# Shaping a helical minibinder against a PepSY domain protein

The target is a PepSY domain-containing protein from Hyphomicrobiales. The site is one face of a helix and a loop beside it. The helix has glutamates at one end, a lysine at the other, and small alanines and threonines in between.

Target sequence: MIRSITASAIFASTALFAGAAFADGRPPTAEETTAVTAALTKAGFSKWGKVEFEDGKWEVDDAIGADGKKYDVDLSATDMSVIKQKIDND

Starting binder, 87 residues with two helices: DEEELARAVEEYQRALTLFLITTTLLLDMLREAAKNGGKMSDEEFSIVMDAINAIFSLRERMRRLAAEIERLEEELEREEEEEENNQ

Predicted complex (target, then binder):
Amino acid sequence: MIRSITASAIFASTALFAGAAFADGRPPTAEETTAVTAALTKAGFSKWGKVEFEDGKWEVDDAIGADGKKYDVDLSATDMSVIKQKIDND
Amino acid sequence: DEEELARAVEEYQRALTLFLITTTLLLDMLREAAKNGGKMSDEEFSIVMDAINAIFSLRERMRRLAAEIERLEEELEREEEEEENNQ
């Protein structure tokens, strides 16, 4: 008898992950930092502050854009594309 | 147990996603450097080297997780057979 838990576990893991993410943000691992760094550099940001994984995405504070302005940036967890970018005038 | 399997699958999926992302970003950086006569700033070169190391590390982690997932699936299958035989 083969349990169908393997396929169900994949879908259930996705749902559980989303639920746990609302509790707090976590810092990136070394490999995640490398990917975030490469993605932000490709997008034209020269430096940034804190990086956290929260609510299923990467949240980046105080990213300095090519225009010299400061942004709060969200990156997609699935491909590291910029999904949100908001000027931080503070 | 089933929680261990779910965590291992989740970790495998995350490692695979990051492996694919990092590989894509590395290839993009190398393509841009090729357009600029092979020039790369010290910062860009450091990012490239870190990406290469991350790719190898992620590949190794995926190998370990795949083996762990297989082992956990076999354990759960044996537990089901034992329950069936005890009825």
């Amino acid at each position: 008898m083969i349990r169908s838990i393997t396929a169900s576990a994949i879908f259930a893991s996705t749902a559980l992950f989303a639920g746990a993410a609302f509790a707090d943000g976590r810092p990136p691992t070394a490999e995640e930092t490398t990917a975030v760094t490469a993605a932000l550099t490709k997008a034209g940001f020269s430096k940034w502050g804190k990086v956290e994984f929260e609510d299923g995405k990467w949240e980046v504070d105080d990213a300095i854009g090519a225009d010299g302005k400061k942004y709060d940036v969200d990156l997609s967890a699935t491909d590291m594309s910029v999904i949100k970018q908001k000027i931080d005038n503070d | 147990d089933e929680e261990e399997l779910a965590r291992a699958v989740e970790e495998y999926q995350r490692a695979l996603t990051l492996f694919l992302i990092t590989t894509t970003l590395l290839l993009d950086m190398l393509r841009e450097a090729a357009k600029n006569g092979g020039k790369m700033s010290d910062e860009e070169f450091s990012i490239v080297m870190d990406a290469i190391n991350a790719i190898f590390s992620l590949r190794e982690r995926m190998r370990r997780l795949a083996a762990e997932i297989e082992r956990l699936e076999e354990e759960l299958e044996r537990e089901e057979e034992e329950e069936e035989n005890n009825q």

All structures and outcomes here are computed by a structural model, so treat them as plausible predictions that no measurement has checked. Each round makes substitutions in the parent, meaning the best design so far.

At the start, binder helix 1 lays L18, I21, L25 and D28 across the target's helix and loop. Helix 2 brings I47, A54, S57, L58 and R61 against the target helix.

## The rim and the outer surface

Round 1 tries E80→Y, and predicted binding is essentially unchanged. This position is near the far end of helix 2, where neither glutamate nor tyrosine holds on to the target. The pose moves, but the parent stays.

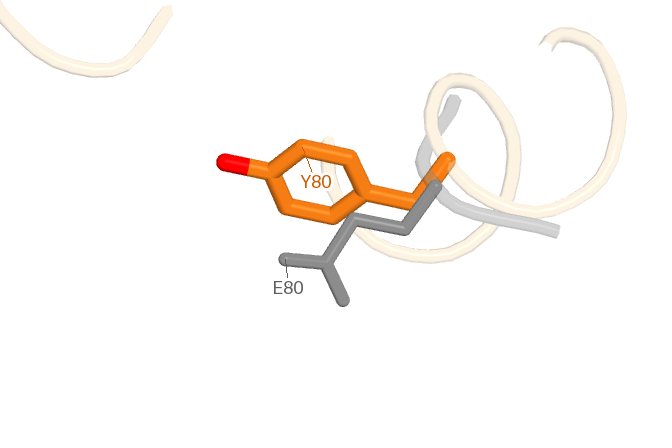
E80→Y, with no target residue near enough to draw; close-ups show the old side chain in gray, the new one in orange and any target residues in blue. Dashes in these pictures mark polar contacts in a single prediction; the text goes by what most predictions agree on, which may be fewer bonds.

Round 2 tries T24→R, which improves predicted binding. The threonine on helix 1 has no lasting partner, whereas arginine hydrogen-bonds to the backbone of D79 in the target loop. Its longer reach probably explains the gain, which comes even though the binder shifts and its R61 loses a salt bridge to target E31. This variant becomes the parent.

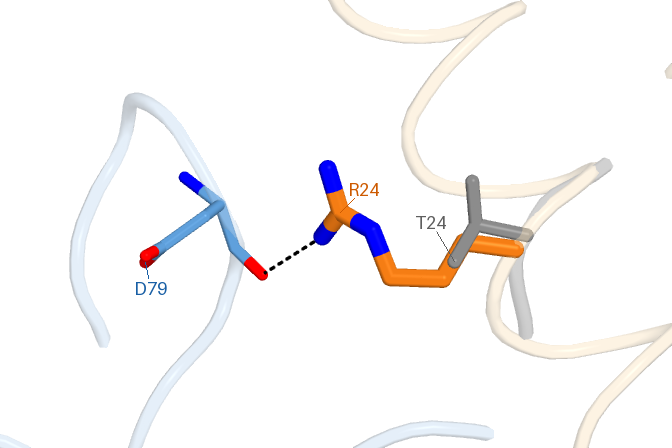
T24→R beside target D79.

With F56→I in round 3, predicted binding stays about level. Neither side chain at this helix 2 position engages the target. The pose adjusts and binder L18 slips off target E31 at no evident net cost, and F56 is retained.

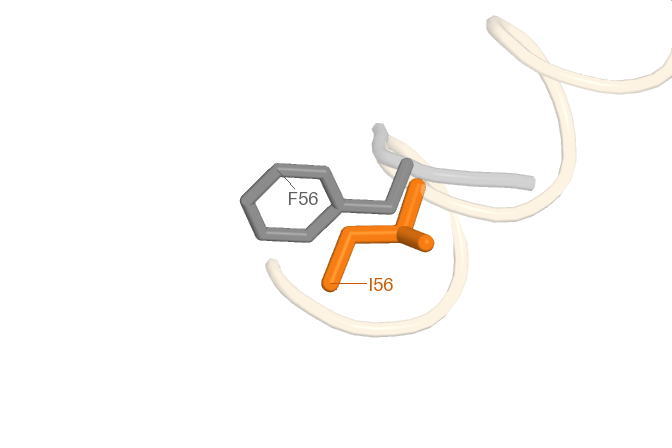
F56→I, with the old binder overlaid on the new pose.

Round 4, R59→A, reduces predicted binding and is dropped. The pose changes, but this helix 2 residue has no stable contact with the target before or after, so the contacts don't explain the loss.

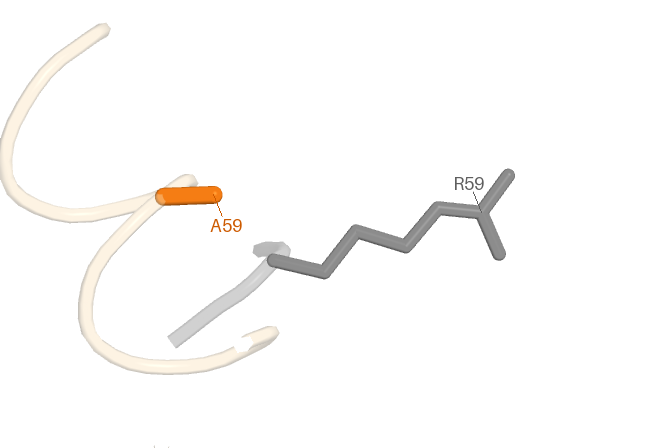
R59→A, with no target residue close enough to show.

Round 5 combines E2→Q + D50→A and leaves predicted binding much as it was, despite a shift in pose. Position 2, at the start of helix 1, stays clear of the target. Position 50 on helix 2 only grazes target T34 as either residue, so there seems to be little to gain or lose. Neither substitution is kept.

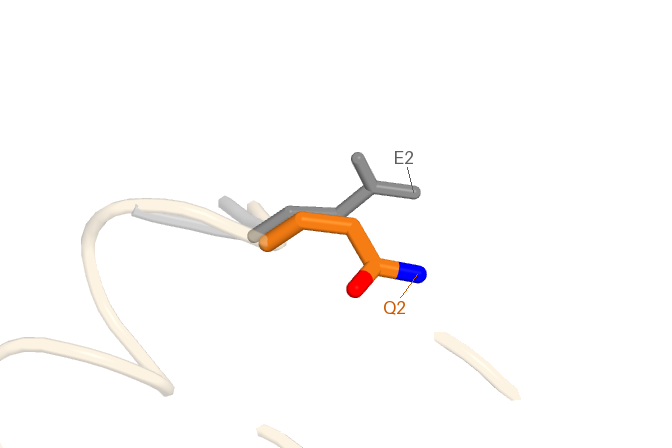
E2→Q, with no target residue in drawing range.

## The contact face and the binder's ends

In round 6, I21→W + D28→W sharply reduces predicted binding. In the parent, these helix 1 residues hold separate patches: I21 rests on target loop residues T78, D79 and M80, while D28 lies against target K42 and forms a salt bridge with it. The variant cannot be placed reliably. Crowding and the lost charge pair are both plausible causes, but the round doesn't separate the two substitutions.

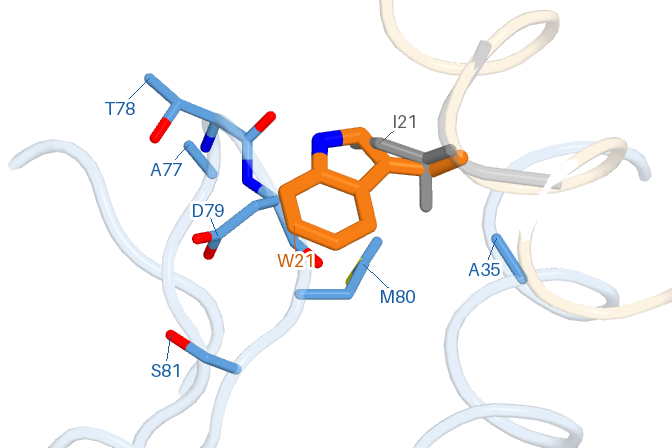
I21→W on the parent's pose, with target A35 and the stretch from A77 to S81.

Round 7 makes A54→M, and predicted binding falls steeply. The alanine on helix 2 fits closely against target E31 and T34, and with methionine the model finds no convincing complex. The helices probably approach too closely here to admit a long side chain, so even a nonpolar replacement can hurt. A54 stays.

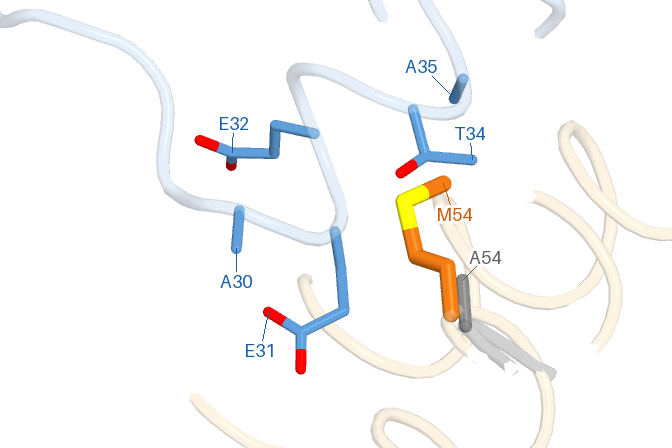
A54→M on the parent's pose, among target A30, E31, E32, T34 and A35.

After E77→A in round 8, predicted binding is about the same, and the parent is kept. Late in helix 2, E77 forms a salt bridge with target R3, outside the main site, and alanine gives it up. The pose also shifts, bringing binder R24 near the similarly charged target K42. The outlying salt bridge appears to be dispensable.

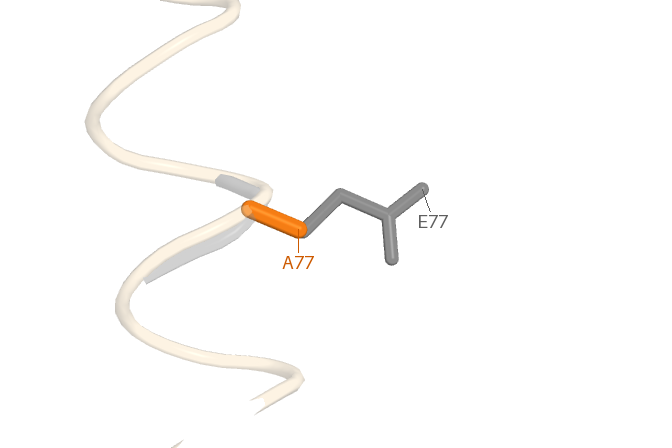
E77→A, with the old binder superimposed on the new pose.

Round 9 tests L18→K, and predicted binding is greatly reduced. The helix 1 leucine lies against target E31 and E32, so lysine might look like a natural partner, yet the variant has no dependable pose and is discarded. Glutamate has a nonpolar stem beneath its charged tip, and leucine may be covering those stems in a way that flexible, charged lysine cannot.

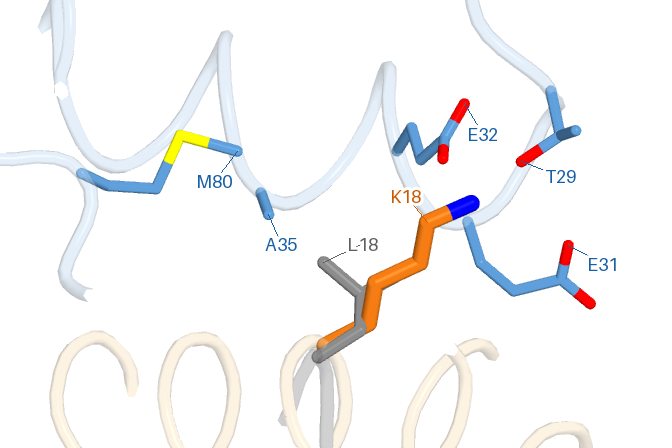
L18→K on the parent's pose, near target T29, E31, E32, A35 and M80.

Round 10 takes E2→Q alone, with no real change in predicted binding. As in round 5, position 2 finds no target partner. Binder R61 regains its salt bridge to target E31 in the shifted pose, but that is not enough to displace the parent.

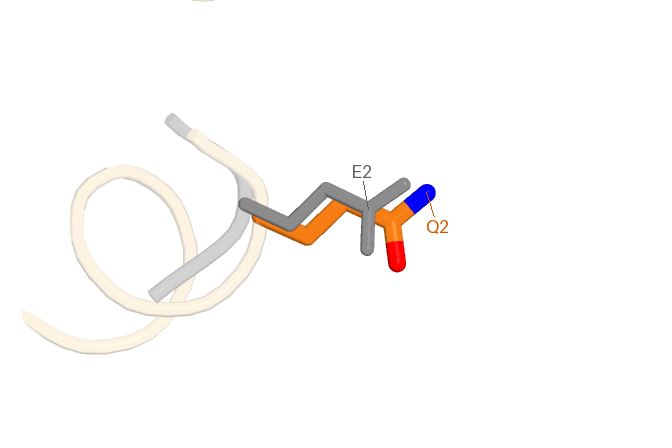
E2→Q alone, with the old binder laid over the new pose.

For D28→P + A54→N in round 11, the result is a large reduction in predicted binding. The parent's D28 pairs with target K42 and its A54 sits against target E31 and T34, but the variant gives no trustworthy arrangement to compare. Proline removes the charge and tends to break helices, while asparagine adds polar bulk at a tight spot. Either could be responsible, and neither is kept.

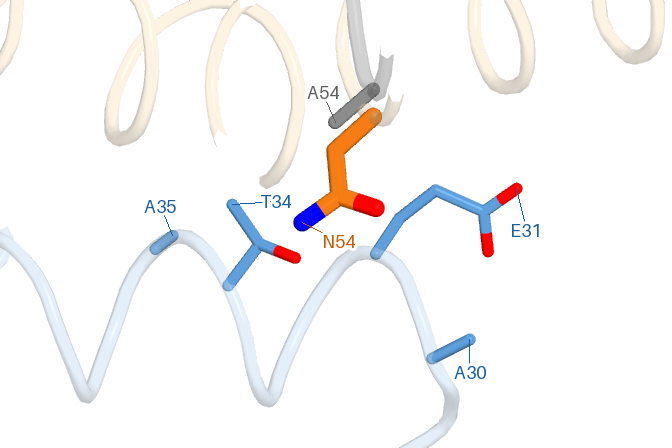
A54→N on the parent's pose, with target A30, E31, T34 and A35.

Round 12 tries L18→E, which also cuts predicted binding severely. Leucine's contact with target E31 and E32 gives way to an uncertain pose. Repulsion between acids may contribute, but since lysine fares badly too, the simpler inference is that position 18 needs nonpolar packing. L18 remains.

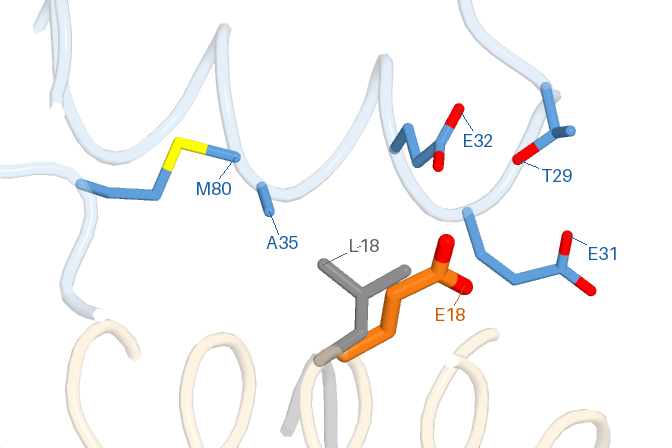
L18→E on the parent's pose, near target T29, E31, E32, A35 and M80.

Round 13 pairs E10→Q + R24→K, both on helix 1, and predicted binding is reduced. Q10 touches target S13, where E10 had no regular partner. K24 loses arginine's hydrogen bond to the target D79 backbone and sits near the positive target K42. That makes position 24 the likelier cause, though it isn't isolated here. The parent stands.

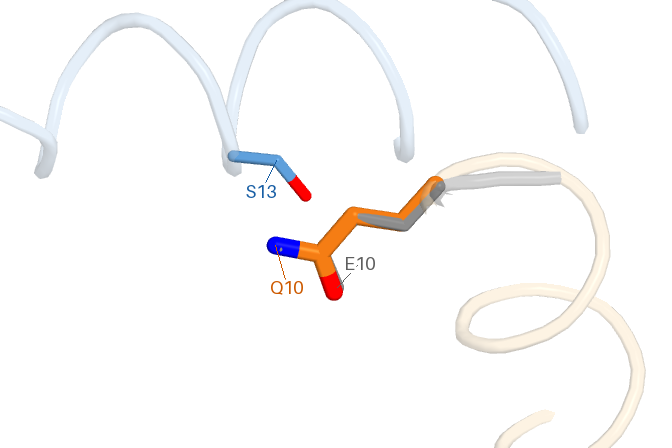
E10→Q beside target S13.

## Along the target helix

With I47→Y in round 14, predicted binding drops heavily. On helix 2, isoleucine nestles against target T37, A38 and T41, whereas the tyrosine variant cannot be docked with confidence. A long aromatic ring probably fits this patch of small side chains poorly, and I47 is retained.

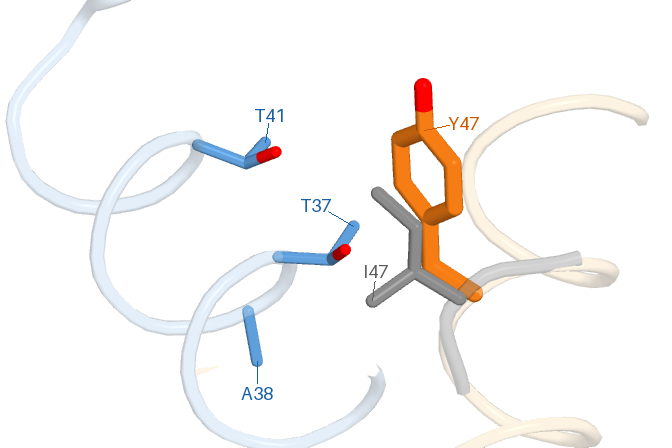
I47→Y on the parent's pose, facing target T37, A38 and T41.

Round 15 brings A51→L + R61→K, and predicted binding improves. On helix 2, A51 only brushes target T34, while leucine settles onto both T34 and A38. R61 has no consistent contact in the parent, and K61 just reaches target E31 in the shifted pose. Leucine filling spare room is an appealing explanation, but the credit belongs to the pair. Both enter the new parent.

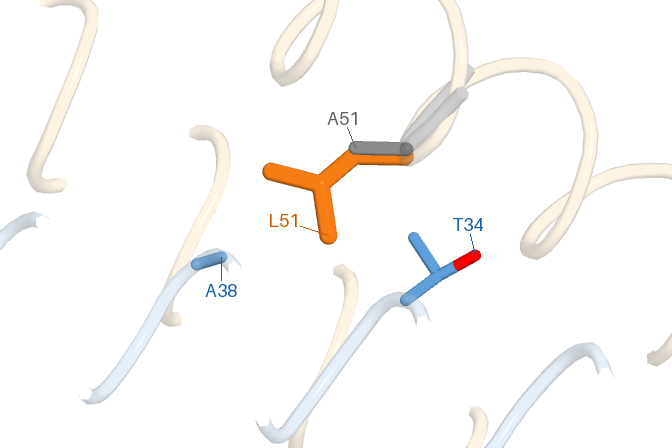
A51→L with target T34 and A38.

Round 16, D28→Q + I47→V, strongly reduces predicted binding relative to that parent, and no credible pose emerges. Both changes look mild, but glutamine lacks the charge that pairs with target K42, and valine offers less surface to target T37, A38 and T41. Their shares of the loss are unknown, and both are dropped.

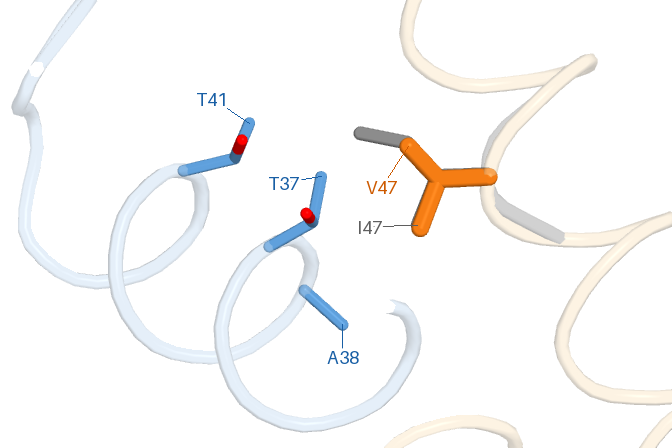
I47→V on the parent's pose, facing target T37, A38 and T41.

In round 17, D28→Y leaves predicted binding far lower. Aspartate's salt bridge to target K42 is no longer possible, and the model cannot settle on a placement. This single substitution shows that position 28 is sensitive on its own. Every replacement tried there removes the negative charge, which suggests the charge pair matters, although shape may too. D28 stays.

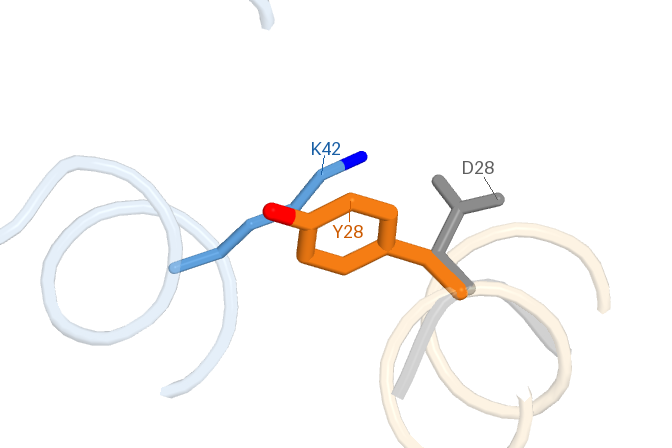
D28→Y on the parent's pose, beside target K42.

Round 18 makes M29→F, and predicted binding is improved. Methionine on helix 1 only skims target A38, whereas phenylalanine lies across A38, T41 and K42. The flat ring probably covers their methyl groups and the lysine's hydrocarbon stem, using space that methionine leaves open. The substitution is carried forward.

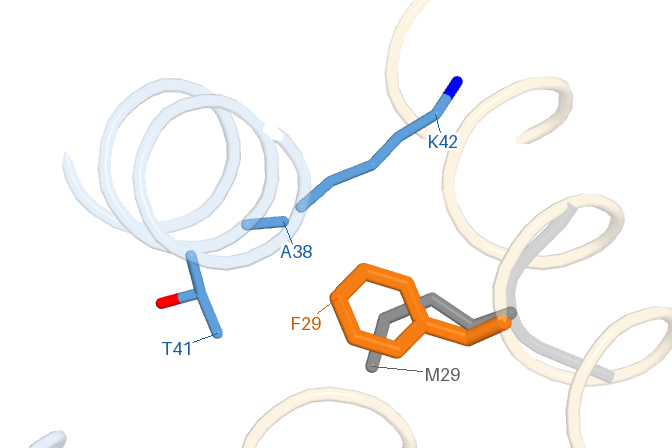
M29→F with target A38, T41 and K42.

## The interface as a whole

The best design comes from round 18 and carries T24→R + M29→F + A51→L + R61→K. Its predicted binding is greatly improved over the start, and its interface is modelled with confidence.

Final sequence: DEEELARAVEEYQRALTLFLITTRLLLDFLREAAKNGGKMSDEEFSIVMDLINAIFSLREKMRRLAAEIERLEEELEREEEEEENNQ

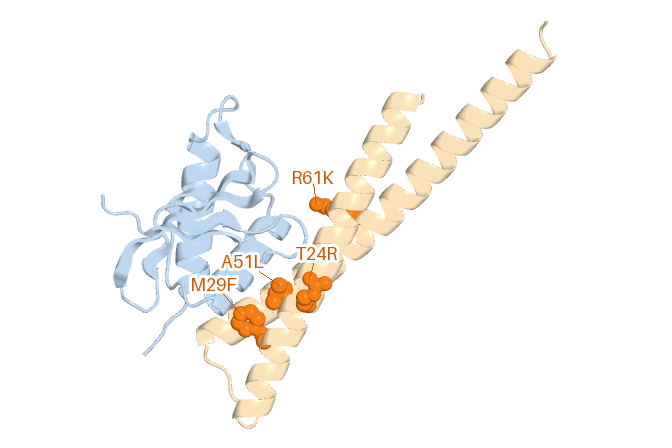
The final complex, with the target in pale blue, the binder in pale orange and side chains that differ from the start as orange spheres.

The predictions favor a well-fitted nonpolar center over the target's alanines and threonines. Binder L25 covers target A35, A38 and A39, with binder F29, I47 and L51 also gathered around A38. Binder L18 lies against target E31 and E32. At the target loop, binder I21 spans T78 to M80 and binder T17 rests on T78. Arginine is favored at binder position 24, where it reaches the loop backbone when introduced, although that bond is not among the final design's main contacts.

Complementary charges are favored at both ends of the target helix. Binder D28 pairs with target K42, and binder K61 forms a salt bridge with target E31 in the final model. That glutamate also takes a hydrogen bond from binder S57 and lies against binder L58.

The predictions argue against a charge at binder position 18, a larger residue at 54, tyrosine at 47, loss of the aspartate at 28 and, for unclear reasons, alanine at 59. Substitutions near the binder's ends make little difference. Extra bulk is best placed where a side chain falls just short of the target, leaving the residues that already fit closely as they are.